Biochemist: The target is a DUF4189 domain-containing protein from Hyphomicrobiales.

Target sequence: MIAAALMAMGTTAALAESPSFCNQYASKAVHDARQARSNPRCNTNLHAGVFSTDFNVHYNWCLRVDRNRAYAGTDQREGHLRRCSVASGPGRPGGPVSAVTPPPEVTGSCRGVYIRHFTRPGPRALALGPGGCSSQYGRGSVDQAVSMALMACGRIARGPCRILETRGR

Starting minibinder: MTLEEAIRILEEDEELFLFFLQVYAELDEDEQVRNIMRDFGLDPDNEEAYEEFRRFYRRMKRRLKEKGIGFELSFEQ

Structural biologist: The structures and outcomes here are all computed predictions, not laboratory measurements.

Biochemist: Might a candidate with p.Met1Val, p.Asp39Met and p.Glu72Trp be expected to bind more poorly?

Structural biologist: Yes, far poorer binding is expected, and its placement becomes uncertain. Binder Met1 and Asp39 have no steady target contacts, whereas Glu72 forms salt bridges with target Arg116 and Arg120. Tryptophan cannot replace that charge, a plausible cause, though three swaps come together. The start remains the working design.

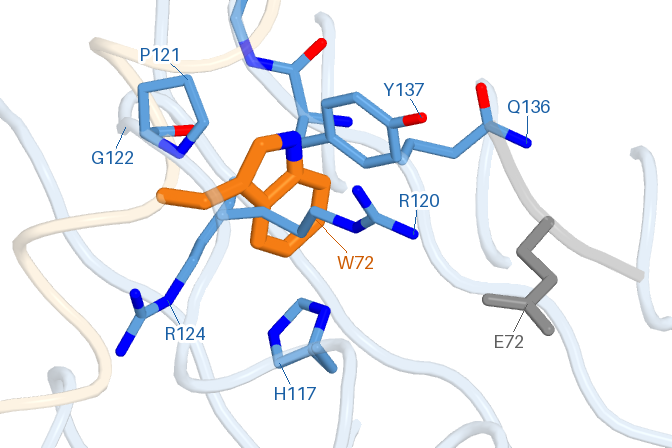
The p.Glu72Trp swap overlaid on the earlier pose, with the old side chain gray, the new one orange, and target residues including Arg120 and Tyr137 blue. In every panel, a dashed line is a polar contact in that particular model; only those that persist from model to model count as bonds in the text.

Biochemist: How does the candidate with p.Glu15Trp, p.Glu72Asp and p.Glu76Met stack up against the working design?

Structural biologist: Behind it in predicted binding, with a shifted pose. Binder Trp15 trades a salt bridge to target Arg139 for packing. The shorter Asp72 reaches target Arg116 but not Arg120, and Met76 loses the backbone hydrogen bond to target Gly131. Any of these losses could contribute.

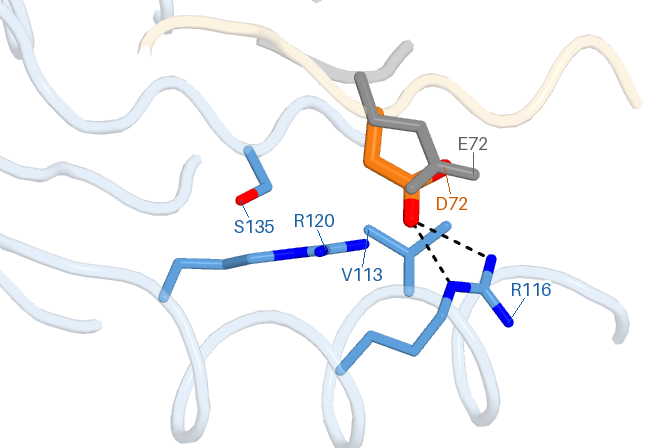
The p.Glu72Asp swap beside target Val113, Arg116, Arg120 and Ser135.

Biochemist: Before I put p.Leu16Glu, p.Phe20Tyr and p.Ser74Tyr on the order sheet, do they hurt binding?

Structural biologist: Yes, predicted binding suffers greatly, and no reliable complex emerges. In the working design, binder Phe20 rests against target Leu15, which binder Leu16 grazes, and Ser74 hydrogen-bonds to target Ser109. Added polarity near that leucine, or tyrosine's bulk at 74, may be responsible.

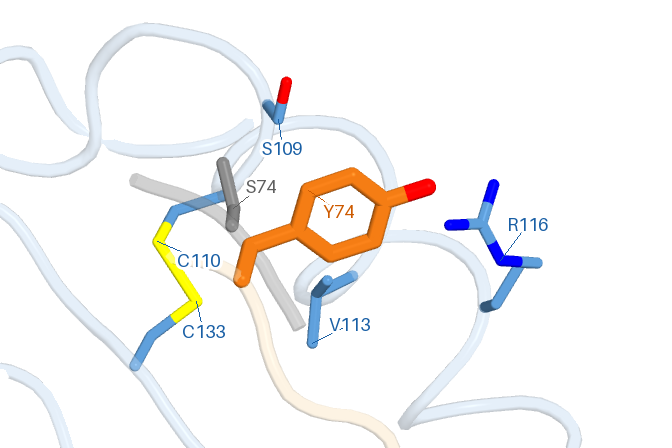
The p.Ser74Tyr swap near target Ser109, Val113 and Cys133.

Biochemist: Say what p.Phe40Tyr, p.Gly70Pro and p.Glu72Arg do to the interaction.

Structural biologist: They are predicted to loosen it severely, leaving no dependable pose. Binder Phe40 makes no steady contact, but Gly70 pairs with the backbone of target Tyr137. Proline lacks an amide hydrogen and could disrupt that strand pairing, while Arg72 would face the like charges of target Arg116 and Arg120.

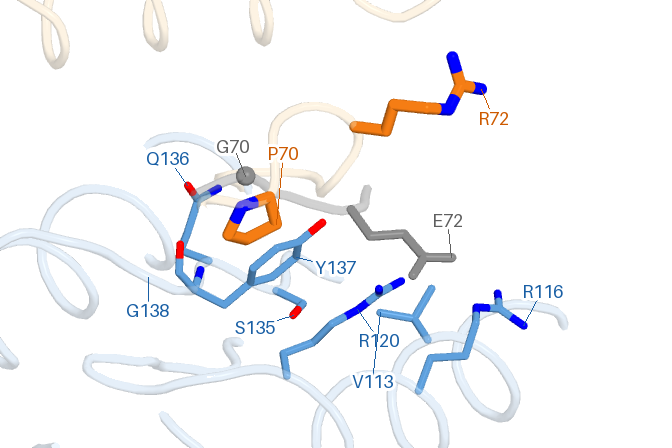
The p.Glu72Arg and p.Gly70Pro swaps overlaid on the earlier pose, with target Arg116, Arg120 and Tyr137.

Biochemist: What's the likely effect of p.Phe75Arg with p.Glu76Asn?

Structural biologist: A predicted gain in binding, so both enter the working design. Binder Arg75 lies against target Ile156, as phenylalanine does, and adds a hydrogen bond to its backbone. Asn76 keeps the backbone bond to target Gly131 and adds hydrogen bonds to target Thr107. Binder Leu73 also reaches target Ala152. Together the swaps probably anchor the strand's end.

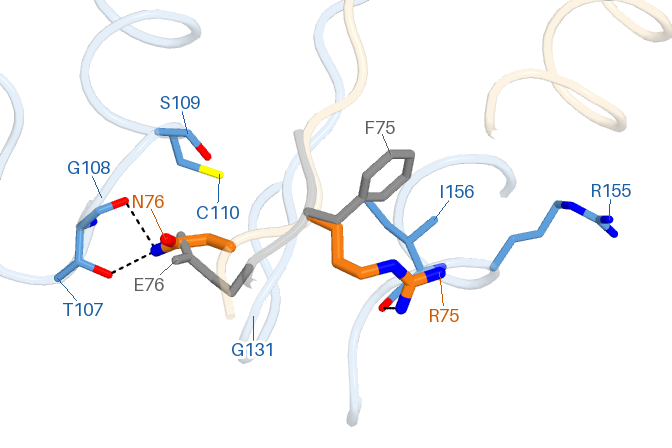
The p.Glu76Asn and p.Phe75Arg swaps with target Thr107, Gly131 and Ile156.

Biochemist: Are p.Glu15Tyr, p.Phe19Asn and p.Glu72His likely to make the binder stickier?

Structural biologist: No, it is predicted to be less sticky. Binder Tyr15 hydrogen-bonds to the backbone of target Gly138, and Asn19 to target Arg139, giving up phenylalanine's contact with target Met151. Both glutamates' salt bridges disappear, and the new bonds apparently fail to compensate on this arginine-rich surface.

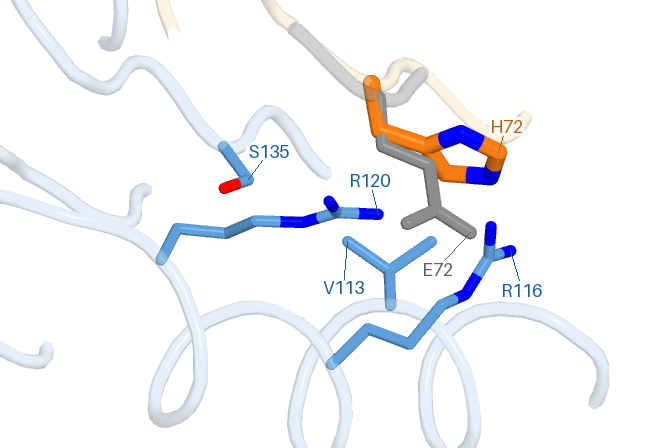
The p.Glu72His swap beside target Val113, Arg116 and Arg120.

Biochemist: Might p.Glu72Gly with p.Arg75Gly be expected to weaken binding?

Structural biologist: Yes, much weaker binding is expected, with no clear placement. Glycine removes the side chains that engage target Arg116, Arg120 and Ile156, and its flexibility may also unsettle the binder's strand.

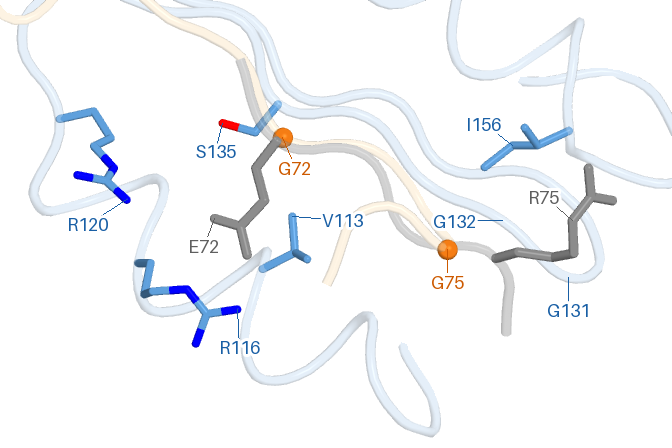
The p.Glu72Gly and p.Arg75Gly swaps overlaid on the earlier pose, with target Arg116, Arg120 and Ile156.

Biochemist: How does the candidate with p.Phe19Thr, p.Gln22Asn and p.Ser74His compare with the working design?

Structural biologist: Ahead on predicted binding, and all three swaps carry forward. Binder Thr19 touches target Met148 instead of Met151. Asn22 retains the hydrogen bond to target Gln136 and adds packing against target Met148 and Ala152. His74 exchanges a hydrogen bond to target Ser109 for contact with target Val113, keeping its backbone pairing. A snugger fit may explain the gain, but no swap can be credited alone.

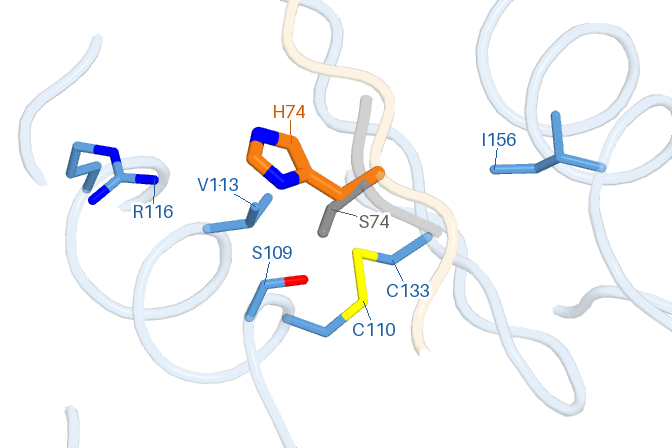
The p.Ser74His swap near target Ser109, Val113 and Cys133.

Biochemist: Before I order p.Leu18Ile with p.Glu48Lys, does that pair hurt binding?

Structural biologist: No, it is predicted to be essentially neutral, and the working design stays. Binder Ile18 leans on target Arg139 just as leucine does, while position 48 has no steady contact either way. Binder Glu72 loses packing against target Arg116 but keeps its salt bridges.

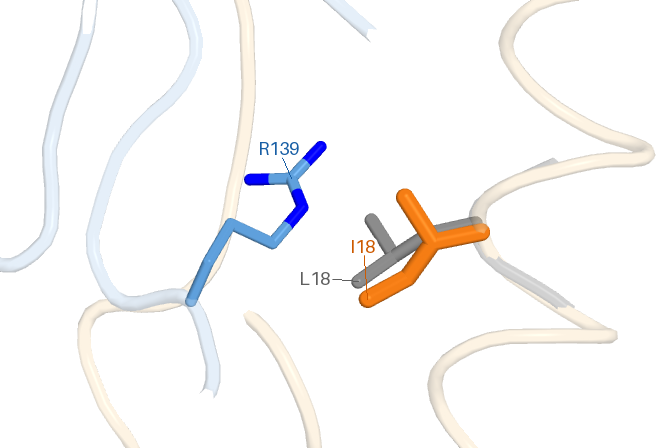
The p.Leu18Ile swap beside target Arg139.

Biochemist: Tell me what p.Gly68Leu and p.Phe71Leu do to the interaction.

Structural biologist: They loosen it greatly in the prediction, and the pose becomes unreliable. Binder Gly68 sits in a loop skimming target Pro121, Tyr137 and Gly138, while Phe71 lies against target Gln136. The loop may need glycine's flexibility, the strand may need the aromatic ring, or both.

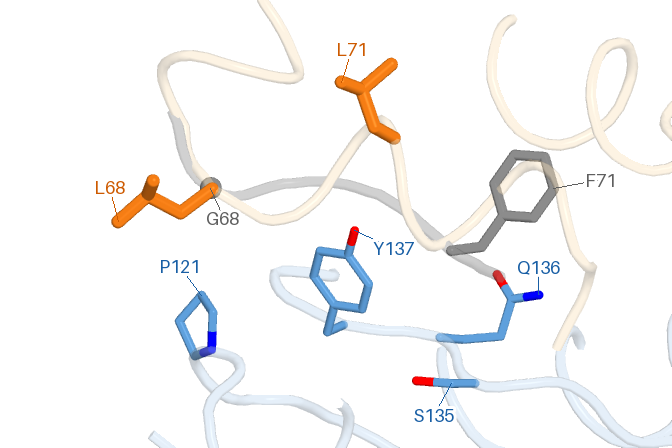
The p.Phe71Leu and p.Gly68Leu swaps overlaid on the earlier pose, with target Pro121, Gln136 and Tyr137.

Biochemist: What's the likely effect of p.Gly68Trp, p.His74Phe and p.Asn76Leu?

Structural biologist: A large predicted loss in binding, without a trustworthy complex. Leucine cannot reproduce binder Asn76's side-chain hydrogen bonds to target Thr107 and Ser109. Tryptophan could crowd the binder's loop, and phenylalanine removes histidine's polarity beside target Val113. Their contributions cannot be separated.

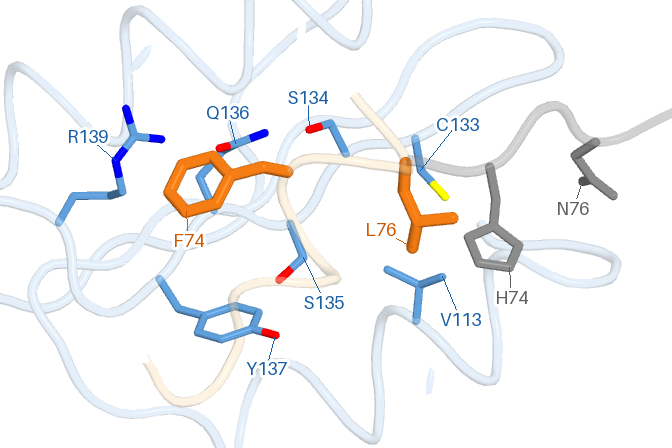
The p.Asn76Leu and p.His74Phe swaps overlaid on the earlier pose, with target Val113, Cys133 and Ser135.

Biochemist: Are p.Leu18Gln, p.Val23Asp and p.Leu73Val likely to make it stickier?

Structural biologist: No, it is expected to be far less sticky, with no settled pose. Binder Leu73 nestles among target Ser134, Ala152 and Ile156, where valine may fall short. The other swaps put polar groups in place of hydrophobic helix residues beside target Arg139 and Arg155, possibly disturbing packing.

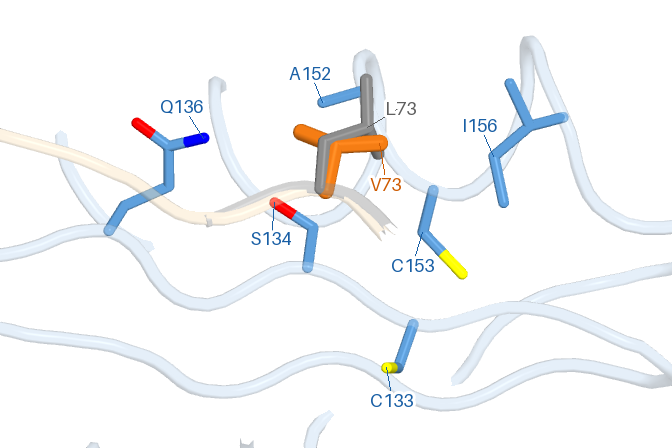
The p.Leu73Val swap among target Ser134, Ala152 and Ile156.

Biochemist: Might the candidate with p.Ile69Leu and p.Arg75Leu bind more poorly?

Structural biologist: Yes, far poorer binding is expected, and its position is unresolved. Leucine cannot make binder Arg75's side-chain hydrogen bond to target Ile156. Yet the starting design docks with phenylalanine there, so altering binder Ile69's fit against target Gly138 may matter too. The contacts don't fully explain so large a drop.

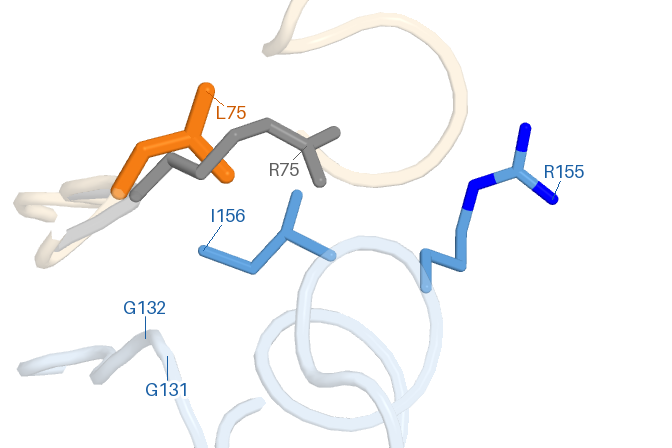
The p.Arg75Leu swap near target Gly131, Arg155 and Ile156.

Biochemist: Where does the candidate with p.Glu15Met, p.Leu18Asp and p.Gln77Asp stand against the working design?

Structural biologist: Far behind in predicted binding. The salt bridge to target Arg139 moves from binder position 15 to Asp18, replacing leucine's packing, and Asp77 loses a faint contact with target Arg158. Binder Thr19 and Asn22 lose contact with target Met148 and Ala152, respectively. Poorer helix packing may outweigh the hydrogen bonds gained elsewhere.

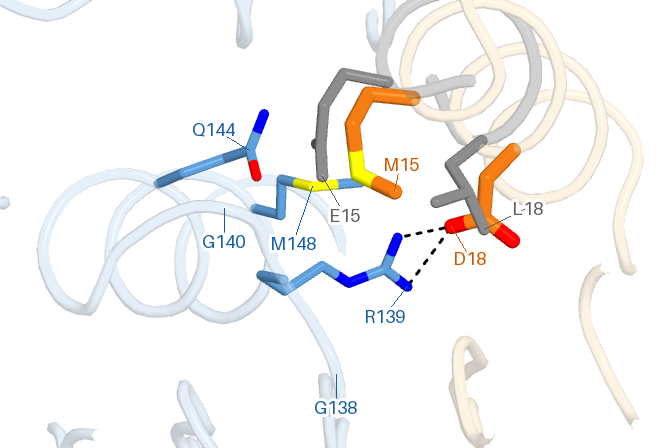
The p.Glu15Met and p.Leu18Asp swaps with target Arg139, Gln144 and Met148.

Biochemist: Before p.Gly70Trp, p.Leu73Tyr and p.Arg75Ala go on the order sheet, do they hurt binding?

Structural biologist: Yes, predicted binding suffers badly, with no convincing pose. Large rings may crowd the sites of binder Gly70, paired with target Tyr137, and Leu73, beside target Ala152. Alanine also forfeits arginine's hydrogen bond to target Ile156.

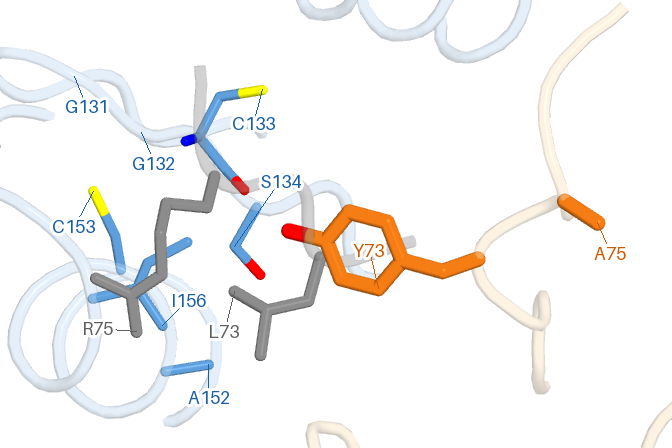
The p.Leu73Tyr and p.Arg75Ala swaps overlaid on the earlier pose, with target Ser134, Ala152 and Ile156.

Biochemist: Which design comes out best overall?

Structural biologist: The one carrying p.Phe19Thr, p.Gln22Asn, p.Ser74His, p.Phe75Arg and p.Glu76Asn. Its interface is confidently modelled, and its predicted binding is far better than the start's.

Final sequence: MTLEEAIRILEEDEELFLTFLNVYAELDEDEQVRNIMRDFGLDPDNEEAYEEFRRFYRRMKRRLKEKGIGFELHRNQ

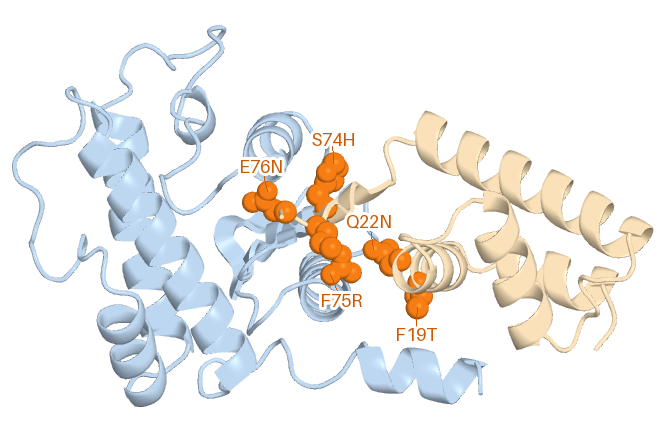
The final complex, with the target pale blue, the binder pale orange and side chains that differ from the start as orange spheres.

Biochemist: What does this target want from a binder?

Structural biologist: The predictions favor a binder strand pairing through positions 70, 72 and 74 with the backbone of target Tyr137, Ser135 and Cys133. Along it, they favor glutamate at 72 to reach two target arginines, leucine at 73 for hydrophobic packing, and histidine at 74, followed by hydrogen-bonding Arg75 and Asn76. On the binder's helix, they favor acidic Glu15 and leucine or isoleucine at 18 against target Arg139, with compact Thr19 and Asn22 against target Met148.

They disfavor candidates that replace binder Glu72, enlarge Gly68 or Gly70, alter Ile69 or Phe71, resize Leu73, make position 18 polar, or strip the hydrogen-bonding side chains from 75 and 76. Because every candidate combines swaps, each single-position preference remains an inference.